# A nanobody against a Vibrio STAS domain

## The starting interface

The starting design is a 125-residue nanobody that sets all three CDR loops against a STAS domain-containing protein from Vibrio. Every structure and outcome here is a computational prediction, and none comes from an assay.

Target: MECWLAECLDISSVQECRSQYLQWLESDQPLQLIGSEVRKVDASGIQALVSFIRSVKQTGSTLELTAFSDVLAEGIELLGYELN

Starting nanobody: DVQLVESGGGSVQAGGSLRLSCAASGKTSRILLMGWFRQAPGKEREGVAAGGRITGSTYYADSVKGRFTVSLDNAENTVYLQMNSLKPEDTALYYCAASLTEYLDGLRPENYDYWGQGTQVTVSS

In silico complex, binder last:
């Protein structure tokens, strides 16, 4: 299933994002995460996203990551790799 | 827009070790998967090992499991291949590759967007 990341991945949206991530995790479907609409990020939003991605992989669920925007990719590079 | 430069190839006796490096430069922030492929003379290019930059997932060909280790240094935009217990059949031109997508099978060459020029590994008996 196509899973579109929200435009804002930040402290103001993180609770809504986490609720969405749980629904995707529980869907029992192959997931394709599409990051092309992401325009704003912060450490809270990136940490939640990276934790979700890793949870999907740890459960052995099928996950493809595609089309990450420059904002998202740069945010993950600066923040997410160090928030393990 | 992305350039990949391999290094660390060379000649070694069977049973020896080599460590390959591949540095990515240019617009690297969107790279999600980096991998190693090899091609021996007269053979098709085959996947060897790959790593997901965000997921931490690793992918290995059955022929190299337990002998080769892929690792990523995301701060340096570099992927490594530690090759231990080398055999003459490991002799090949080794290519670094990068993808803007982490596919379910990290060892399919058709799924990679950028390629290095290759570094030769020769293992003598």
């Amino acid at each position: 299933m196509e899973c579109w990341l929200a435009e804002c991945l930040d402290i103001s949206s993180v609770q809504e994002c986490r609720s969405q991530y749980l629904q995707w995790l529980e869907s029992d479907q192959p997931l394709q995460l599409i990051g092309s609409e992401v325009r704003k990020v912060d450490a809270s939003g990136i940490q939640a996203l990276v934790s979700f991605i890793r949870s999907v992989k740890q459960t052995g669920s099928t996950l493809e990551l595609t089309a990450f925007s420059d904002v998202l990719a740069e945010g993950i590079e600066l923040l997410g790799y160090e928030l393990n | 827009d992305v350039q990949l430069v391999e290094s660390g190839g060379g000649s070694v006796q069977a049973g020896g070790s080599l460590r390959l490096s591949c540095a990515a430069s240019g617009k690297t922030s969107r790279i999600l998967l980096m991998g190693w492929f090899r091609q021996a003379p007269g053979k098709e290019r085959e996947g060897v090992a790959a790593g997901g930059r965000i997921t931490g997932s690793t992918y290995y060909a059955d022929s190299v499991k337990g002998r080769f280790t892929v690792s990523l240094d995301n701060a340096e935009n570099t992927v490594y291949l530690q090759m231990n217990s080398l055999k003459p059949e490991d002799t090949a031109l080794y290519y670094c590759a990068a993808s803007l997508t982490e596919y379910l099978d990290g060892l399919r060459p058709e799924n990679y967007d950028y390629w290095g020029q290759g570094t030769q590994v020769t293992v003598s008996s």

Numbering is sequential along each chain and follows no antibody scheme.

CDR3 lies along a target strand: binder E102 pairs backbone to backbone with target L65, and binder T101 hydrogen-bonds to target T66. From CDR2, I54 sits in a hydrophobic patch formed by target I53, L65, F68 and I76, with L32 of CDR1 beside it. Binder S29 and R30 meet the acidic helix around target A73. Each trial changes the running best, initially this design, and is compared with it.

## Around the rim of the site

Trial 1 makes L32->A, L100->Y and Y103->F, and the predicted effect is strongly negative. No reliable binding mode emerges. Binder L100 and Y103 only graze the target, whereas L32 rests on target L65 and F68. Alanine could leave a hollow there, though the three changes cannot be separated.

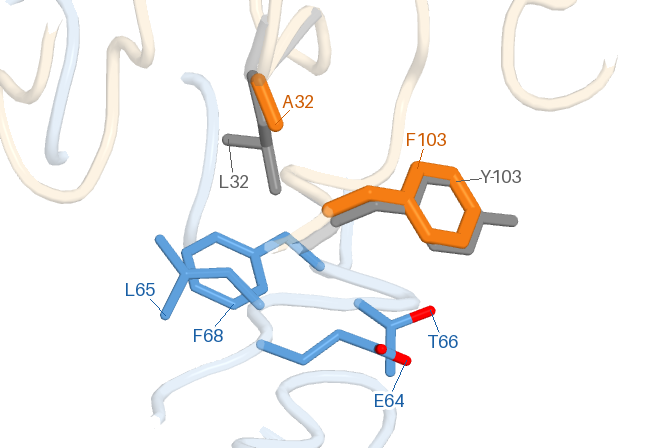
Y103->F and L32->A overlaid on the earlier pose near target E64, L65, T66 and F68, with old side chains gray, new ones orange and target residues blue. In every panel, a dashed line is a polar contact in that particular model; only those that persist from model to model count as bonds in the text.

Trial 2 pairs R53->Y with L100->I and is predicted to be very damaging. Binder R53 lies against target Y81, and L100 just brushes target A67. Tyrosine removes a positive charge near an acidic surface, which may matter, but the variant's placement is too uncertain to tell.

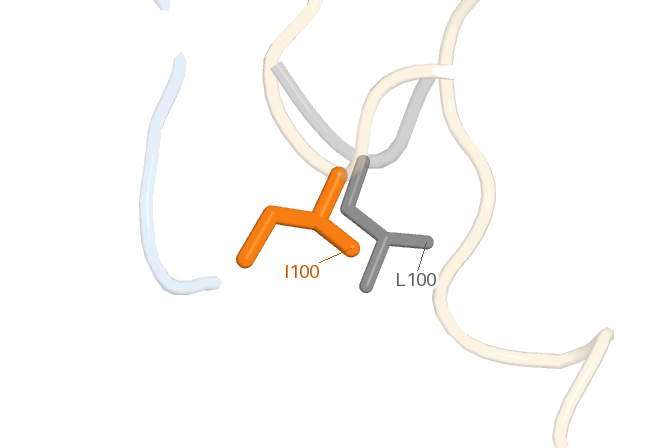
L100->I, with no target residue close enough to be drawn.

In trial 3, R53->I and Y103->R are predicted to be damaging, though less severely. Isoleucine may be too short to keep the arginine's contact with target Y81. Arginine at binder 103 might seem suited to nearby target E64, yet no dependable complex forms.

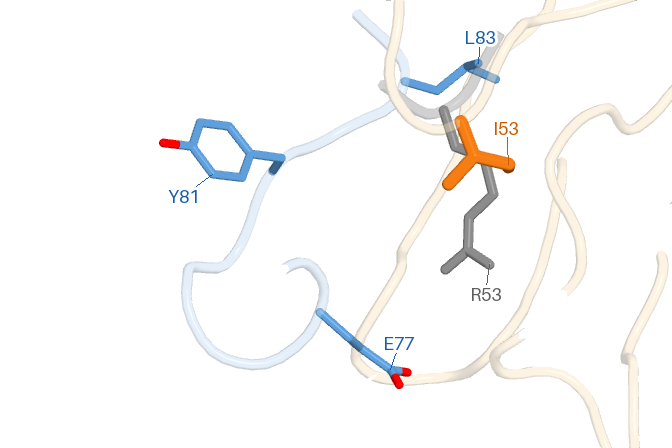
R53->I with target E77, Y81 and L83.

## CDR1 and the strand pairing

Trial 4 brings R30->Y and E102->I, with a large negative predicted effect. Binder R30 donates a hydrogen bond to the backbone of target F68, which tyrosine may be unable to reproduce. E102 binds target L65 through its main chain, so the old contacts do not explain why isoleucine would hurt. The new pose is unresolved.

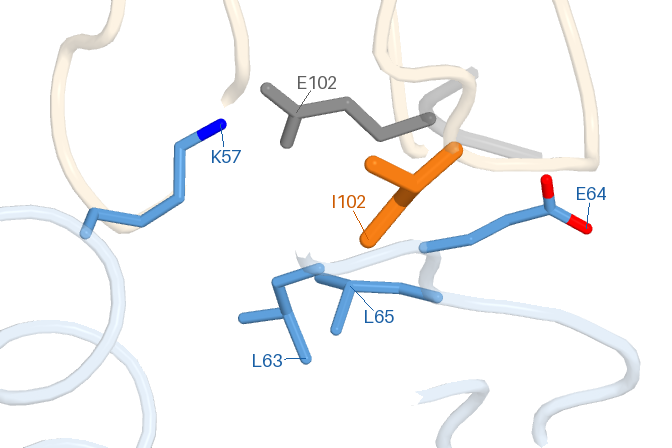
E102->I overlaid on the earlier pose, with target K57, L63, E64 and L65.

R30->I and S57->W, in trial 5, are predicted to be highly damaging. An isoleucine side chain cannot hydrogen-bond to target F68, and tryptophan adds considerable bulk where binder S57 scarcely reaches target K57. Either could account for the loss of a well-defined pose.

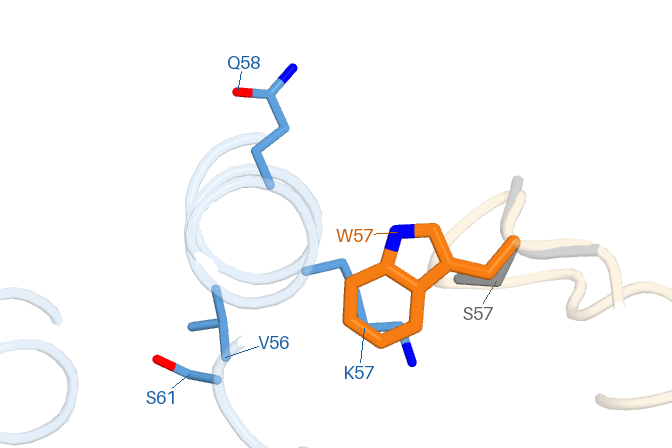
S57->W overlaid on the earlier pose, with target V56, K57, Q58 and S61.

For trial 6, S29->D with T101->I, the predicted effect is sharply negative. Binder S29 touches target A73 and E74, so aspartate would bring like charges together. Isoleucine meanwhile replaces the threonine that hydrogen-bonds to target T66. Both are possible costs, but there is no trustworthy pose to check them against.

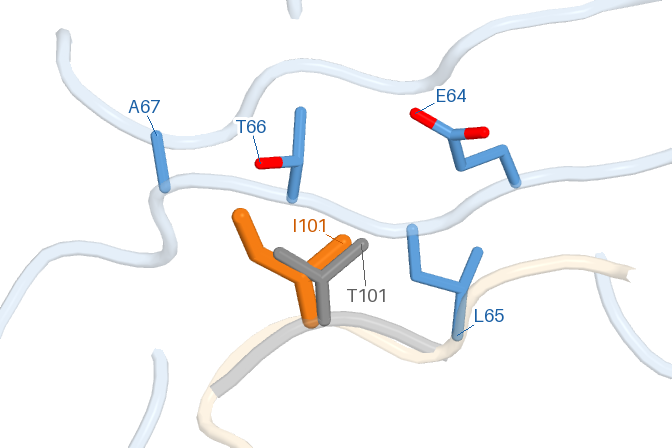
T101->I overlaid on the earlier pose, with target E64, L65, T66 and A67.

Trial 7 combines T101->R and E102->P and is predicted to be severely damaging. Proline has no amide hydrogen and restricts the backbone, so it plausibly disrupts the pairing with target L65. Arginine is also much larger than the threonine lying on target E64 and T66. The nanobody finds no clear seat.

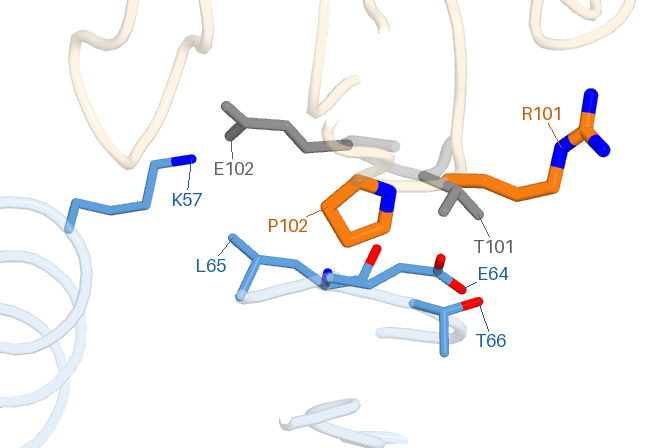
E102->P and T101->R overlaid on the earlier pose, with target K57, E64, L65 and T66.

## The acidic helix and the hydrophobic patch

Trial 8 introduces S29->Y, R30->V and T55->I, and the predicted effect is heavily negative. Two neighbors facing target A73 change at once, with valine giving up the arginine's hydrogen bond. Binder T55, against target K57 and L65, loses its hydroxyl too. With the complex poorly defined, no single change can be blamed.

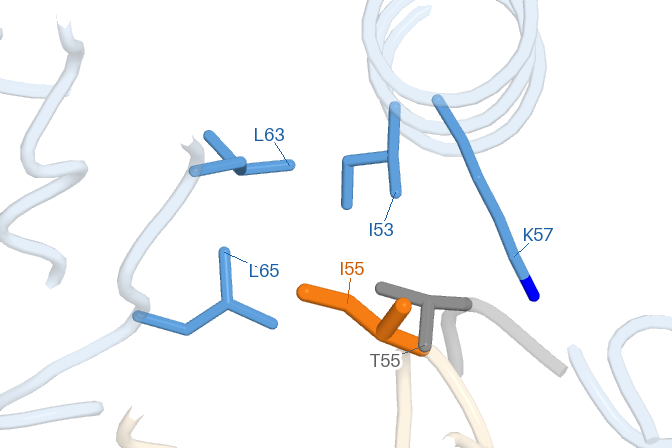
T55->I with target I53, K57, L63 and L65.

In trial 9, R30->K and I54->N are predicted to be very damaging. Lysine keeps the charge but lacks arginine's hydrogen-bonding geometry. Asparagine would put a polar amide among target I53, L65, F68 and I76, with few partners to replace water, a reasonable explanation for the absence of a convincing pose.

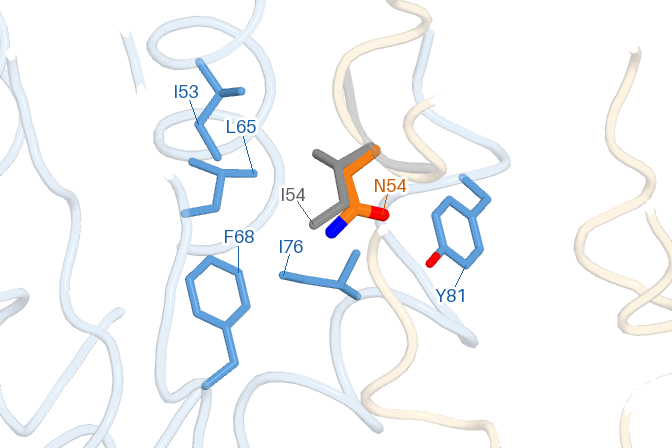
I54->N overlaid on the earlier pose, with target I53, L65, F68, I76 and Y81.

Trial 10 tests S29->D with L104->I, and the predicted effect is strongly negative, without a settled pose. Isoleucine only reshapes the side chain resting on target T62 and L63. Aspartate at binder 29 is shared with trial 6, which strengthens the suspicion of repulsion from the acidic helix without isolating it.

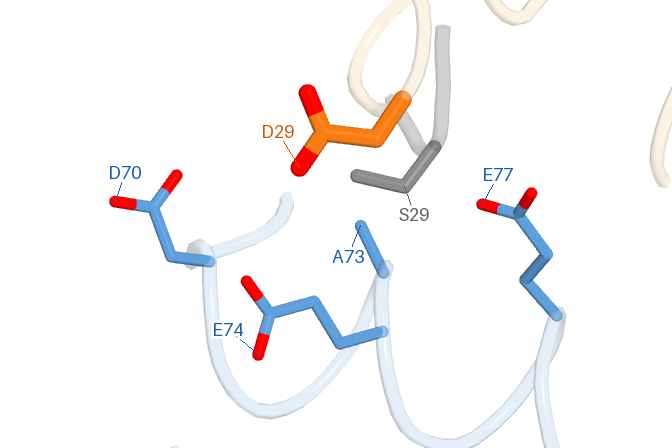
S29->D with target D70, A73, E74 and E77.

T28->F, R30->H and S57->M make up trial 11, which is predicted to be highly damaging. Binder T28 and S57 have only glancing contact with target E77 and K57, respectively. Histidine is shorter than arginine and mostly uncharged, so it may miss the backbone of target F68. The binding mode is uncertain.

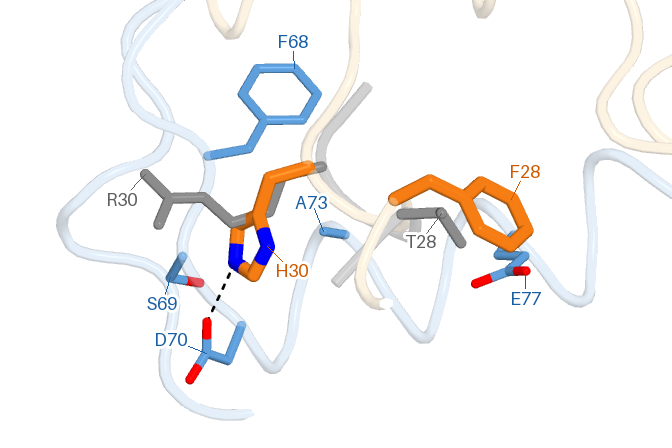
R30->H and T28->F with target F68, S69, D70, A73 and E77.

Trial 12 joins S29->Y to T101->S and is predicted to be advantageous. The tyrosine keeps target A73 and E74 and extends to D70 and E77, covering more helix without adding negative charge. Serine at binder 101 still touches target T66, but loses the hydrogen bond and the contact with E64.

Nearby, binder Y103 gains contact with target T66 and L104 gains a backbone hydrogen bond to target E64, while R30 leaves target A73. The benefit could come from either loop. Both changes enter the running best, which suggests that tyrosine's companions were the trouble in trial 8.

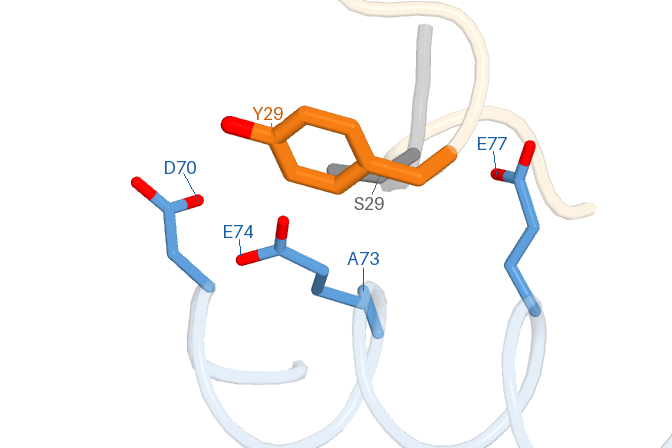
S29->Y with target D70, A73, E74 and E77.

## CDR2 and CDR3 beside the strand

With I54->F and E102->W, trial 13 has a large negative predicted effect. Phenylalanine is hydrophobic enough for the patch around target L65 and F68, but may be too large. Tryptophan adds bulk right at the strand pairing. No credible pose remains to distinguish these explanations.

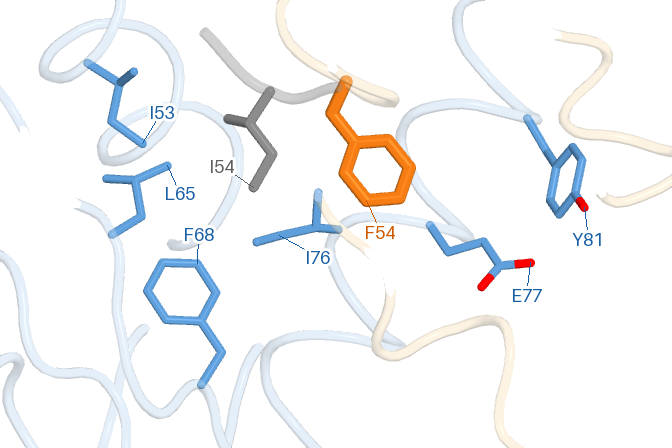
I54->F with target I53, L65, F68, I76, E77 and Y81.

Trial 14 makes L32->M, I54->V and S57->Y, and the predicted effect is positive. Binder Y57 lies against target K57 and L63 and hydrogen-bonds to the backbone of target S61, using both ring and hydroxyl where serine did little. The other changes shed contacts: binder M32 keeps only target F68, and V54 only target L65. Tyrosine thus looks the likeliest source of the gain, though it is not tested alone. All three are carried forward.

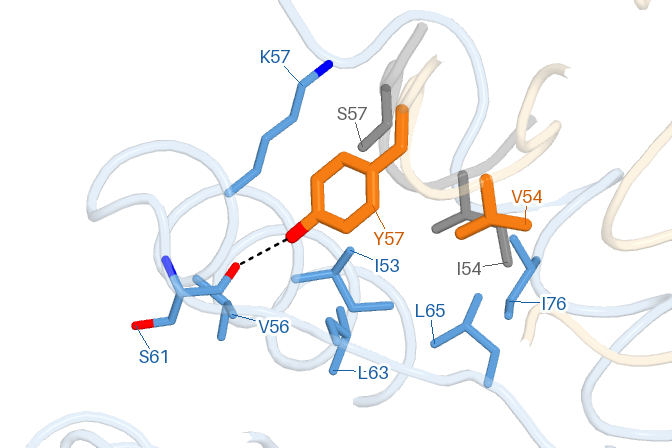
I54->V and S57->Y with target I53, V56, K57, S61, L63, L65 and I76.

Y29->N and Y103->S, in trial 15, are predicted to be severely damaging. Binder Y29 spans the helix from target D70 to E77, and Y103 now lies on target E64 and T66. Small polar residues probably cannot cover those surfaces, and the pose becomes unreliable.

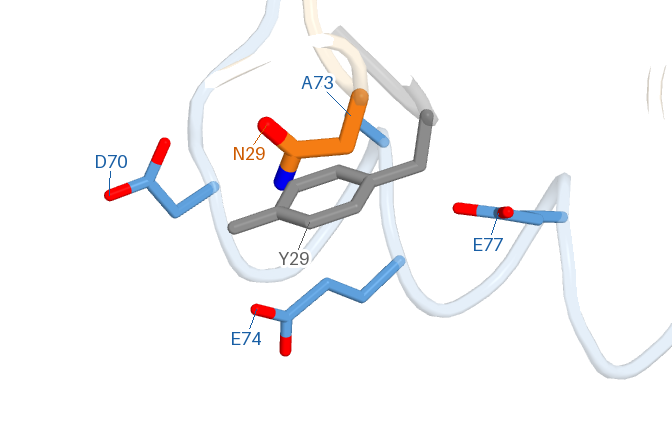
Y29->N with target D70, A73, E74 and E77.

Trial 16 tries V54->F and Y57->I, with a strongly negative predicted effect and no secure placement. Isoleucine cannot make the tyrosine's hydrogen bond to target S61. Phenylalanine at binder 54, beside target L65, recurs from trial 13, consistent with limited room in the patch.

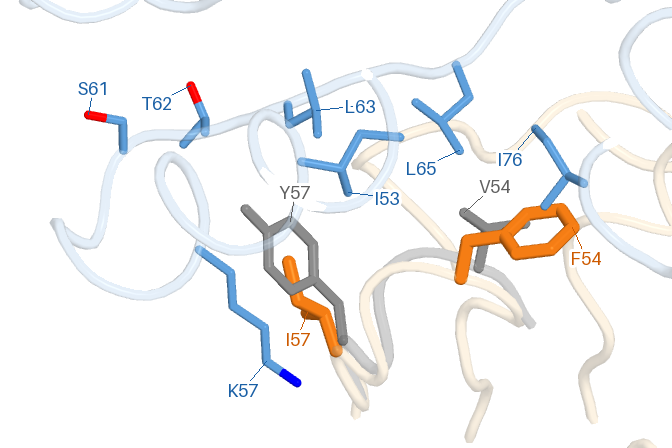
Y57->I and V54->F overlaid on the earlier pose, with target I53, K57, S61, L63, L65 and I76.

In trial 17, V54->I and L104->W are predicted to be advantageous. The restored isoleucine holds target L65 and regains I76, apparently filling the patch better than valine. Binder W104 keeps the contact and backbone hydrogen bond with target E64 but loses T62, so the contacts offer no clear benefit from its ring. Both changes are kept.

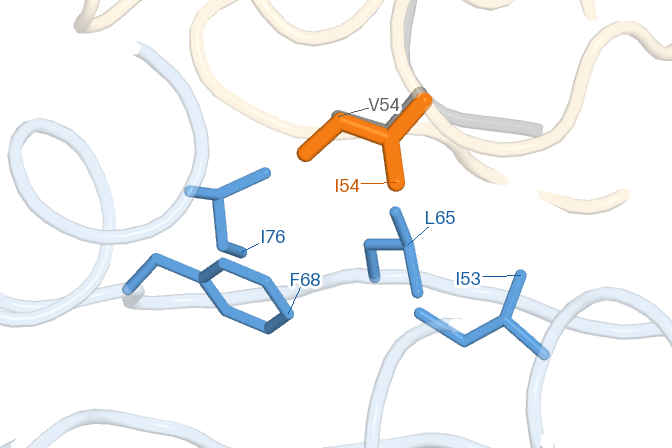
V54->I with target I53, L65, F68 and I76.

## The resulting complex

The design from trial 17 is the best overall: DVQLVESGGGSVQAGGSLRLSCAASGKTYRIMLMGWFRQAPGKEREGVAAGGRITGYTYYADSVKGRFTVSLDNAENTVYLQMNSLKPEDTALYYCAASLSEYWDGLRPENYDYWGQGTQVTVSS

It differs from the start by S29->Y, L32->M, S57->Y, T101->S and L104->W. Its predicted binding is far better, although confidence in the modelled interface is only moderate. Binder R30 and R53 now form salt bridges with target D70 and E77, respectively. Binder M32 touches target L65 as well as F68, and binder G56 makes a backbone hydrogen bond to target K57.

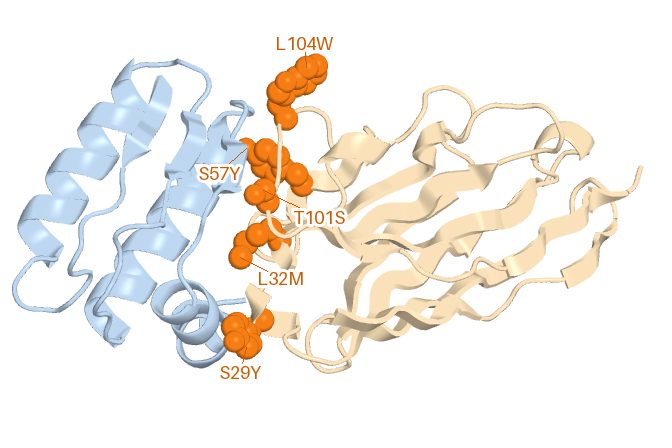
The whole final complex, with the target pale blue, the binder pale orange and side chains that differ from the start as orange spheres.

## What this target wants

The predictions favor a binder that follows the target's strand, with backbone hydrogen bonds from binder 102 to L65 and from binder 104 to E64. In that loop they favor a small hydroxyl-bearing residue at 101, glutamate at 102 and tyrosine at 103, and they accommodate tryptophan at 104.

On the acidic helix, they favor tyrosine at binder 29 with arginines at 30 and 53. The patch around target L65, F68 and I76 suits medium-sized hydrophobic side chains, such as isoleucine at binder 54 and methionine or leucine at 32. Tyrosine at binder 57 adds packing and reaches the backbone of target S61.

The predictions disfavor aspartate at 29, replacing either arginine, alanine at 32, asparagine or phenylalanine at 54, proline or bulky hydrophobic residues at 102, and giving up the interface tyrosines. Since every trial changes several residues together, these preferences are inferences, firmest where a pattern recurs.